# Side-chain substitutions in a minibinder against a DUF6916 domain-containing protein

The target was a DUF6916 domain-containing protein from Xanthomonadales.

Target sequence: MFDLSQLNPEHFESLVGSELPIVDSHHAFTLKAVARLKSPSPRGEPFALTLAAPAATRGTQGLYRLQHPQLGTLEVFLVPIAPVDGQALFEAVFN

Starting minibinder sequence: SLEEEFYRFMFVIYEQNLNLVGQPEKFFKLVEKTFLRQHGGKPSRKARRAFRRARRRFRREYFDN

Folding the sequences together gives this model.
Amino acid sequence: MFDLSQLNPEHFESLVGSELPIVDSHHAFTLKAVARLKSPSPRGEPFALTLAAPAATRGTQGLYRLQHPQLGTLEVFLVPIAPVDGQALFEAVFN
Amino acid sequence: SLEEEFYRFMFVIYEQNLNLVGQPEKFFKLVEKTFLRQHGGKPSRKARRAFRRARRRFRREYFDN
């Protein structure tokens, strides 16, 4: 699995609008946004991802294994956030 | 096992929160809050025991050196 400490916002900015498939599933999250955060961090530039859930998702926080087209498998902690326009959303924060 | 699942959960939280690497009290406060939220504030005795074992092991490997 890819080391999440090596992630940068640049790994995701070109992927906005694209799907990130869930490992061993026919489902995918859609990457809706990358937000660069302003707080100081050893990461250099902390960031957050907003992901739209696949249909019929239970909205449960937890670990999800996602396929990144260049980095391979990412195991990330996702938290549900307030839906937008009836679309279920999740957030991953990298501080 | 449940302990191994909690250990991996802590590891992912650690990799996502590099700002807490030198701050074990803040780190485990975040991890415990997340654990409790996942269990509706009332984890079973089995879950609490497994969580404490994972926490002890994780603290030893990543903070007590």

All structures and binding outcomes described here were computed by structure prediction, and none was measured.

## The first helix and the target's strands

The first variant combined Arg8His and Gln38Leu. Arg8, in the binder's first helix, had formed a salt bridge with target Glu75, while Gln38, in the second helix, had rested against target Gln61. The modelled interface deteriorated. His8 lay against Glu75 and hydrogen-bonded to it, and Leu38 still met Gln61. A mostly uncharged histidine may replace arginine poorly beside a carboxylate, although either substitution could have contributed.

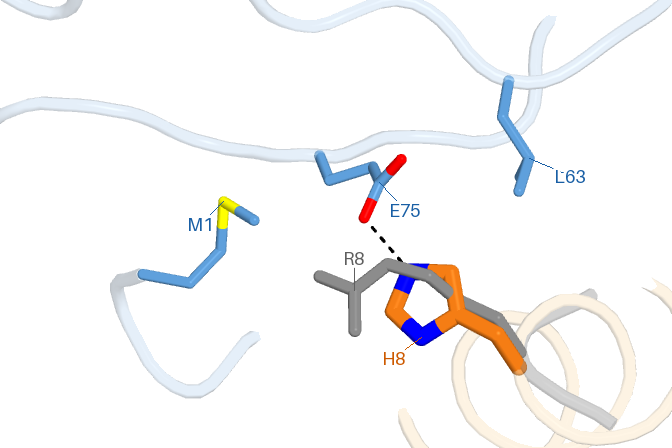
Arg8His near target Met1, Leu63 and Glu75, with the old side chain in gray, the new one in orange and target residues in blue. In every panel, a dashed line is a polar contact in that particular model; some don't hold up in repeat predictions, and the text doesn't count them.

Arg8Val altered the same salt-bridging residue on its own and was predicted to be deleterious. The short, neutral valine only grazed Glu75, suggesting that arginine's reach and positive charge both mattered.

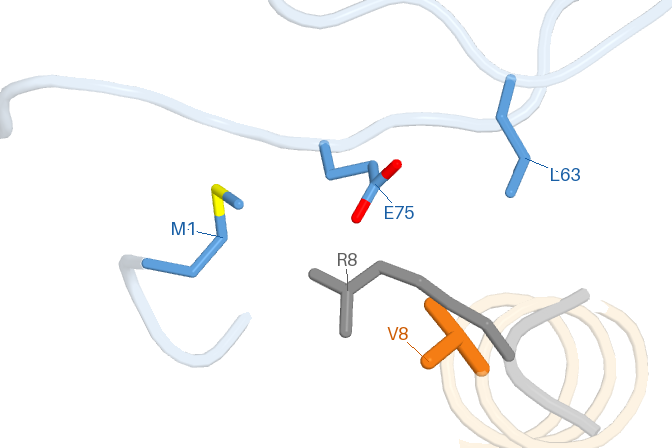
Arg8Val with target Met1, Leu63 and Glu75.

Arg8Met was next paired with Glu15Asp. Binder Glu15, also in the first helix, had contacted target Leu4 and made a backbone hydrogen bond with Arg43, while lying near the like charge of Asp3. The modelled interface deteriorated sharply. No reliable bound arrangement emerged, so the new contacts could not be assessed. Methionine cannot form a salt bridge, and aspartate keeps the negative charge on a shorter, less helix-friendly side chain; both were plausible liabilities.

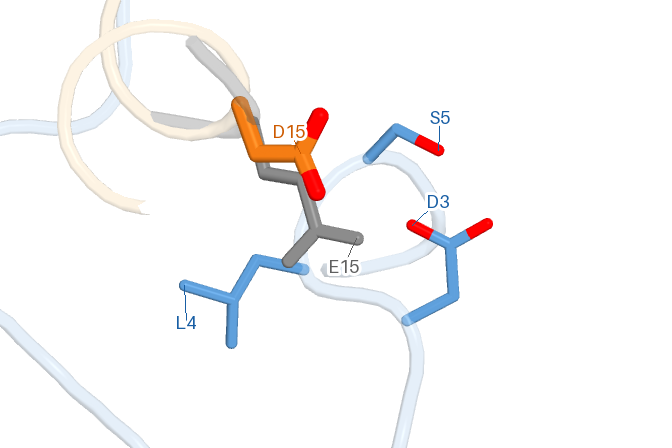
Glu15Asp with target Asp3, Leu4 and Ser5.

Another variant joined Val12Phe to Leu18Lys. Binder Val12 had nestled against target Leu63, Glu75, Val76 and Phe77. Leu18, in the loop after the first helix, had touched target Ser5, Pro42 and Arg43 and shared a backbone hydrogen bond with Asn95. The pair was predicted to be strongly deleterious, and the binder could not be placed with confidence. Phenylalanine may have overfilled the valine's space, or lysine may have been repelled by Arg43.

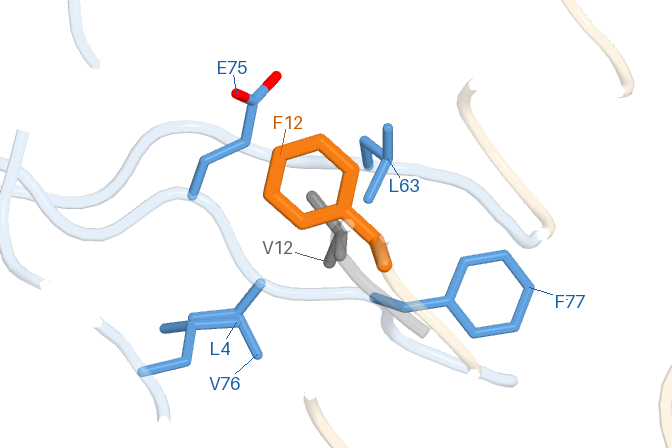
Val12Phe with target Leu4, Leu63, Glu75, Val76 and Phe77.

Arg8Ala and Phe9Tyr changed the partner of Glu75 and its neighbour, which had leaned on target Phe77. The modelled interface deteriorated. Ala8 made no lasting contact, whereas Tyr9 reached both Leu63 and Phe77. Loss of the salt bridge offered a sufficient explanation, leaving tyrosine's own effect unknown.

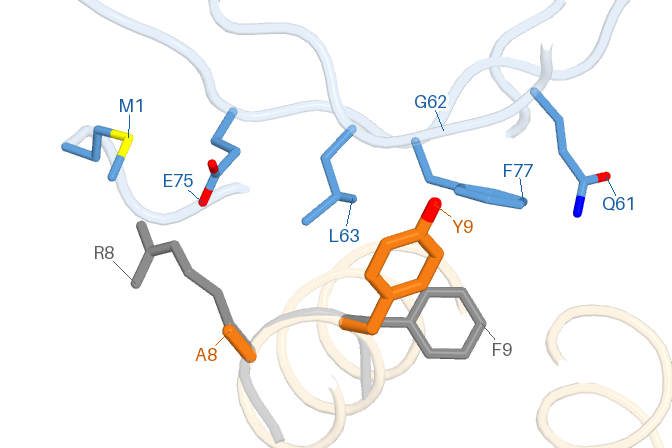
Phe9Tyr and Arg8Ala with target Met1, Gln61, Gly62, Leu63, Glu75 and Phe77.

## The binder's loop and surrounding positions

Arg8Val was then combined with Asn17Met, at a loop residue that had hydrogen-bonded to target Asn95. A large deterioration of the modelled interface followed. Val8 brushed target Met1, and Met17 lay against Val93. Some contacts appeared elsewhere, but binder Val12, Glu15 and Leu18 lost touch with Val76, Leu4 and Pro42, respectively. Since Arg8Val alone had cost less, methionine probably added to the damage, perhaps by shifting how the loop sat.

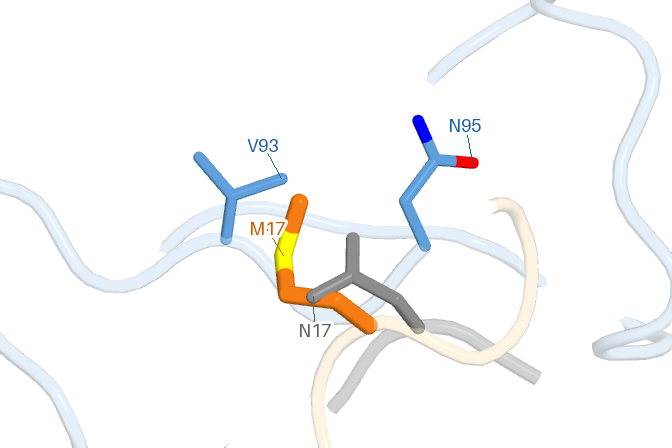
Asn17Met with target Val93 and Asn95.

Gln23Asn, in the loop, and Arg60Lys, in the third helix, replaced residues with no persistent target contact. Together they were predicted to be neutral. Neither new residue engaged the target, as expected of conservative changes away from the interface, although binder Gln38 gained a hydrogen bond to the backbone of Gln61. The starting design remained the current lead.

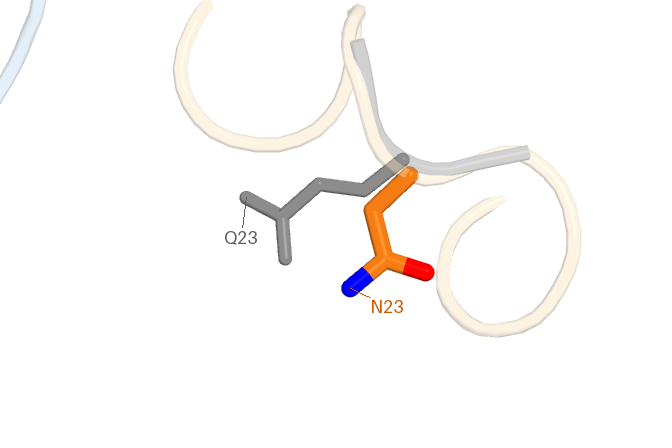
Gln23Asn, with no target residue close enough to be drawn.

Phe9Ile and Val21Arg exchanged the ring beside target Phe77 and a loop residue that had not steadily touched the target. The modelled interface improved, and this variant became the current lead. Ile9 contacted both Leu63 and Phe77, while Arg21 just reached target Ser5. Binder Arg8 also settled against Leu63, and Gln16 gained a backbone hydrogen bond with Arg43. A branched aliphatic side chain may have fitted the hydrophobic patch more snugly, but the two substitutions could not be separated.

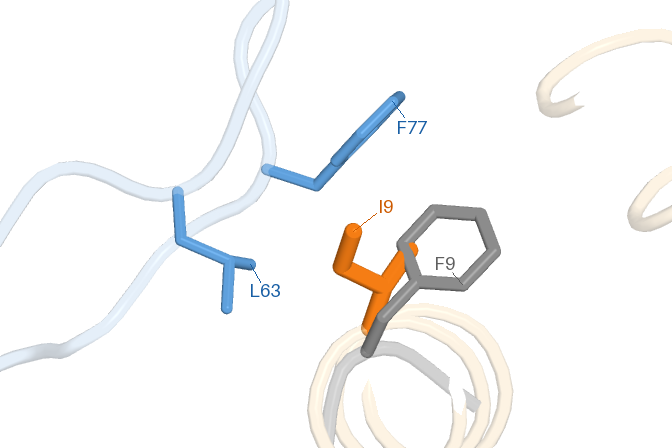
Phe9Ile with target Leu63 and Phe77.

## The helix–loop junction and the target's termini

Glu15Gln removed the binder's negative charge near target Asp3, at the residue that also met Leu4 and Arg43. The modelled interface was essentially unchanged. Gln15 kept the Leu4 and Arg43 contacts and hydrogen-bonded to Asp3. This apparently favorable chemistry brought no clear gain on its own, and the substitution was not retained at this stage.

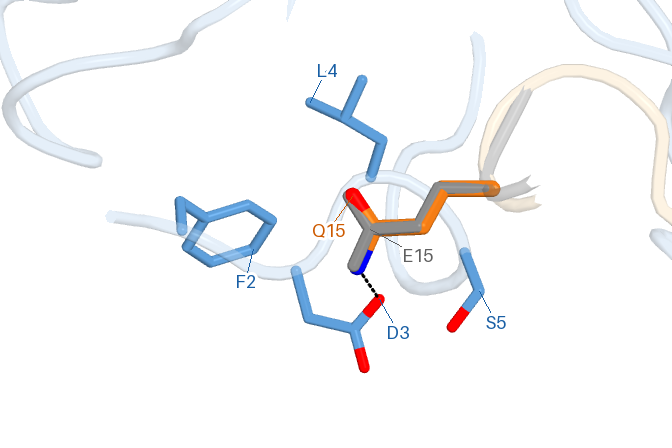
Glu15Gln with target Phe2, Asp3, Leu4 and Ser5.

Asn19His, at a loop residue resting on target Asn95, was predicted to be neutral and was not kept. His19 preserved that contact and added a backbone hydrogen bond with Asn95, while binder Asn17 lost its own bond to that residue. One interaction may simply have offset the other.

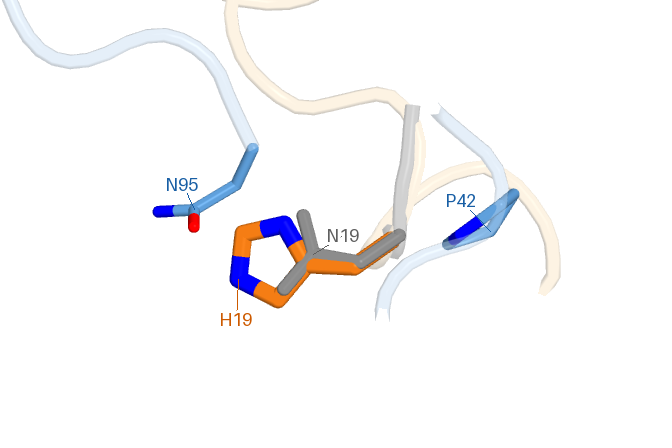
Asn19His with target Pro42 and Asn95.

Arg8Leu and Asn19Tyr together replaced the arginine spanning target Leu63 and Glu75 and the asparagine beside Asn95. The combination was predicted to be strongly deleterious. Leu8 kept Leu63 but could not pair with Glu75. Tyr19 touched Pro42 and Asn95, bonding to the latter through its backbone, and the Asn17 hydrogen bond disappeared. As that exchange of bonds had been tolerated with His19, the missing salt bridge or tyrosine's bulk seemed likelier causes.

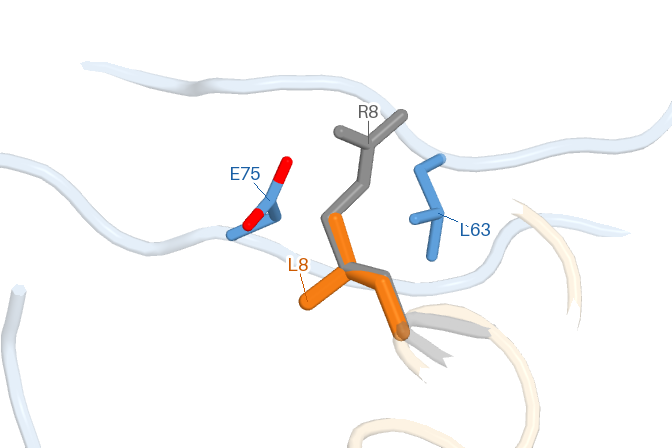
Arg8Leu with target Leu63 and Glu75.

Arg21Pro changed the loop residue that had only skimmed target Ser5. The modelled interface deteriorated severely. Pro21 made no stable contact, but neither had the original valine, so the contacts did not explain the size of the loss. Proline restricts the backbone and lacks an amide hydrogen, and it may have distorted the loop that presented residues 17 to 19.

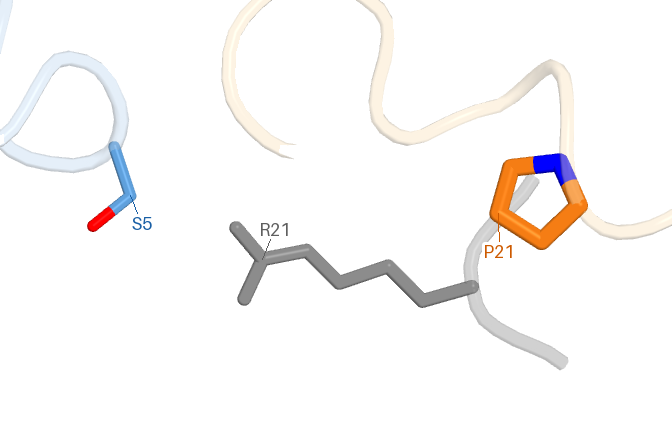
Arg21Pro with target Ser5.

Arg8Tyr and Glu15Phe placed aromatic rings where the binder had met target Leu63 and Glu75, and Leu4 and Arg43, respectively. The predicted effect was strongly deleterious. Tyr8 touched Leu63 and hydrogen-bonded to Glu75, while Phe15 kept only the backbone bond with Arg43. Binder Asn19 gained a backbone bond with Asn95, but Asn17 lost its hydrogen bond and Val12 parted from Glu75 and Phe77. The bulky rings may have pushed the helix out of its close fit.

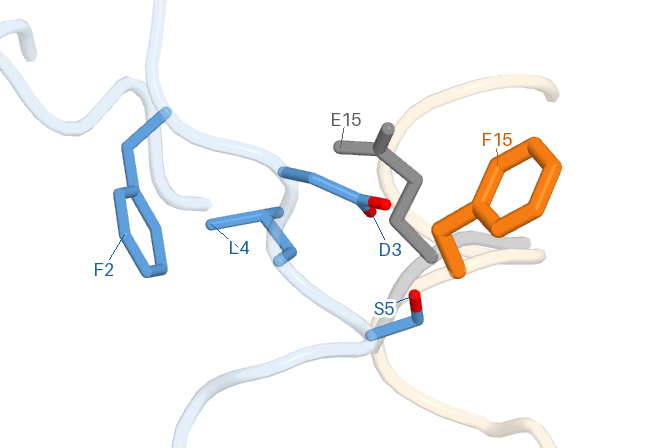
Glu15Phe with target Phe2, Asp3, Leu4 and Ser5.

Glu15Gln, near target Asp3, was then accompanied by Gln38Ala, at the residue lying against Gln61. This pair was predicted to be beneficial, and both substitutions entered the current lead. Gln15 again hydrogen-bonded to Asp3, and Ala38 still touched Gln61. Because Glu15Gln alone had been neutral, the gain pointed to alanine, either by itself or in concert with Gln15. Its small size and preference for helices may have helped, though the contacts showed no clear cause.

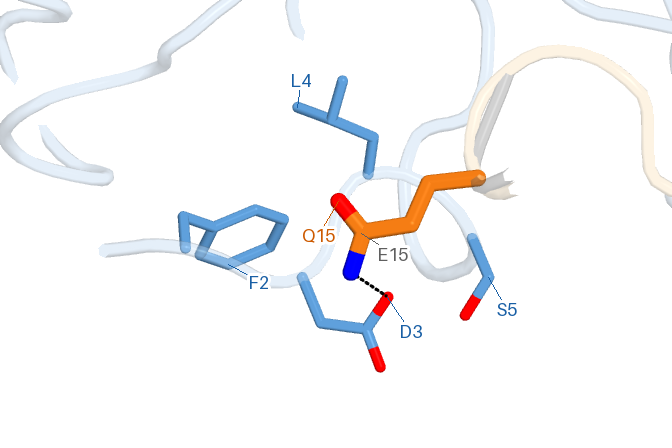
Glu15Gln with target Phe2, Asp3, Leu4 and Ser5.

Gln16Asn was introduced with Asn19Arg, the latter beside target Asn95. Binder Gln16, at the end of the first helix, had lain against target Leu4, Phe77 and Phe94, hydrogen-bonded to the backbones of Phe77 and Val93, and used its own backbone to bond with Arg43 and Asn95. The modelled interface deteriorated drastically, leaving no dependable binding mode. Asparagine, shorter by a methylene group, may have fallen short of those backbone partners, although an arginine introduced near Arg43 could also have been responsible.

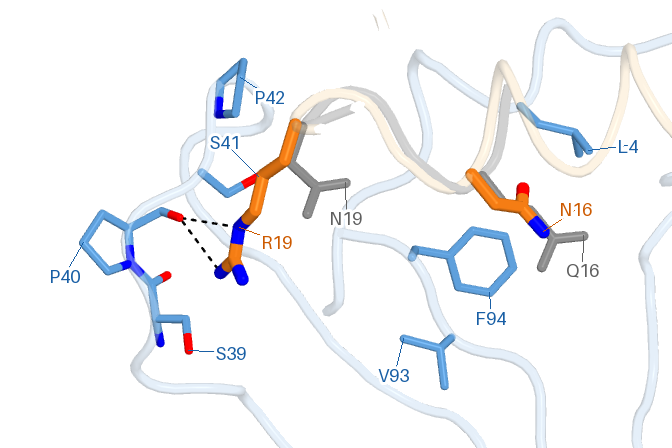
Gln16Asn and Asn19Arg with target Leu4, Ser39, Pro40, Ser41, Pro42, Val93 and Phe94.

## The second helix and the loop beside Pro42

Leu18Asn and Ala38Leu changed the binder residue lying across target Ser5, Pro42 and Arg43 and the one adjoining Gln61. The variant was predicted to be deleterious. Asn18 hydrogen-bonded to the Ser5 backbone and kept its other partners except Pro42, while Leu38 still met Gln61. Binder Gln15 also made further contacts with Asp3, Leu4 and Ser5. The added polar bonds apparently did not compensate for the lost nonpolar contact with Pro42, the larger side chain at 38, or both.

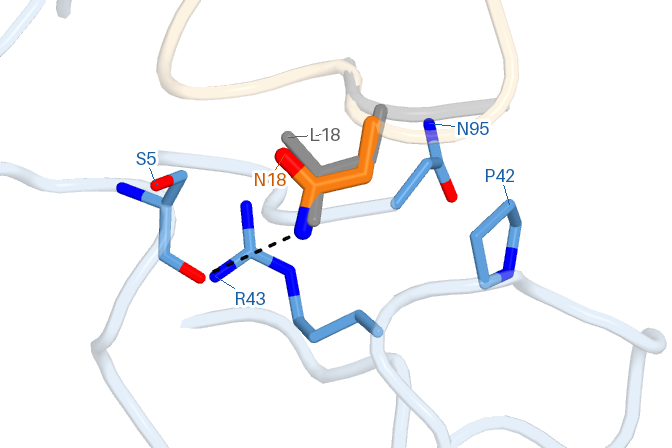
Leu18Asn with target Ser5, Pro42, Arg43 and Asn95.

Arg37Tyr replaced a second-helix residue with only marginal contact to target Gln61 and Val79. The modelled interface stayed about the same, and arginine was retained. Tyr37 settled against Gln61 while binder Ala38 lost that contact, so one partner seemed merely to have replaced another.

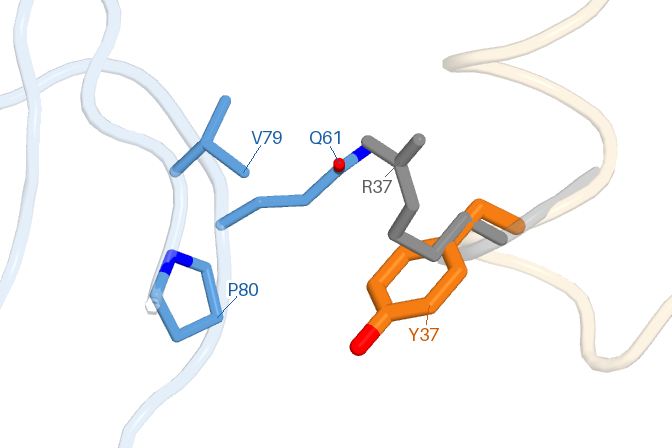
Arg37Tyr with target Gln61, Val79 and Pro80.

Leu18Met, again at the site facing target Ser5, Pro42 and Arg43, was predicted to be neutral, and leucine stayed. Methionine reproduced all of leucine's contacts, including the backbone bond with Asn95. The site therefore appeared to accept another nonpolar side chain of similar size.

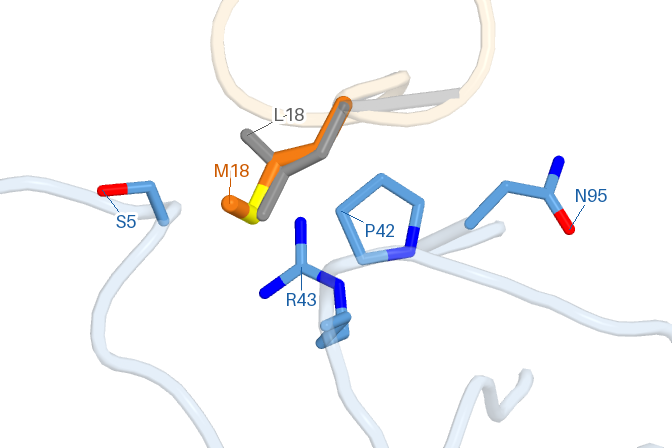
Leu18Met with target Ser5, Pro42, Arg43 and Asn95.

Thr34His changed a second-helix residue that had touched target Phe77 and made a backbone hydrogen bond with Gln61. The modelled interface improved, making this variant the current lead. His34 had the same partners, so the contacts alone did not account for the gain. Its ring may have lain more favorably against Phe77, or removing a beta-branched residue may have steadied the helix.

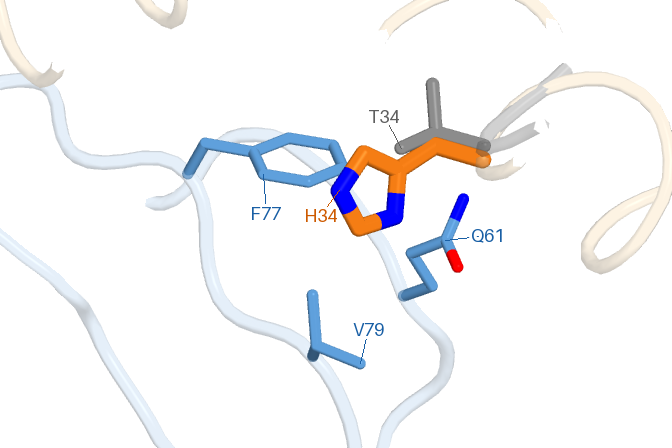
Thr34His with target Gln61, Phe77 and Val79.

## What the target asks of a binder

The best design overall carried Phe9Ile, Glu15Gln, Val21Arg, Thr34His and Gln38Ala. Its interface was modelled with confidence and was predicted to be far better than that of the starting design.

Final minibinder sequence: SLEEEFYRIMFVIYQQNLNLRGQPEKFFKLVEKHFLRAHGGKPSRKARRAFRRARRRFRREYFDN

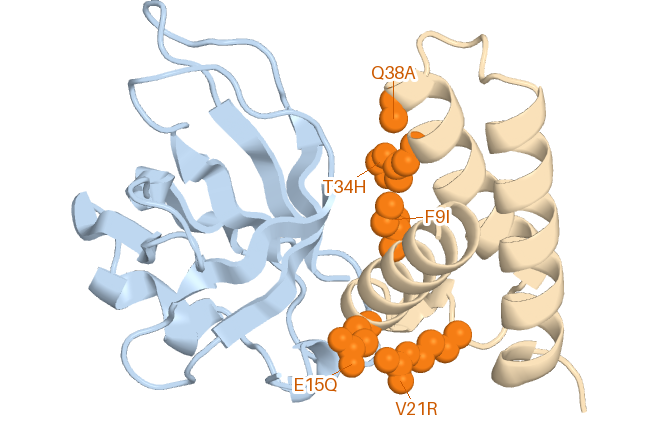
The final complex, with the target in pale blue, the binder in pale orange and side chains that differ from the start as orange spheres.

The predictions favored a first helix laid against the target's strands, with arginine at binder position 8 pairing with Glu75; every variant lacking it fared worse. Compact hydrophobic residues at 9, 12 and 13 covered the patch around Leu63 and Phe77, though Ile13 was never varied. Gln16 linked Leu4, Phe77 and Phe94 while bonding to the target's backbone, and Gln15 offered a neutral partner for Asp3, without a clear benefit alone. In the loop, the predictions favored leucine or methionine at 18 against Pro42, with Asn17 and either asparagine or histidine at 19 beside Asn95. On the second helix, they favored histidine at 34 against Phe77 and, less certainly, alanine at 38.

The clearest things to avoid, according to the predictions, were losing Arg8 and placing proline at 21. Aromatic bulk at 12 or 15, shortening residue 15 or 16, methionine at 17, polar or charged residues at 18, tyrosine or arginine at 19 and leucine at 38 also appeared only in poorer variants, although each came with a second substitution and remained suspect rather than individually established.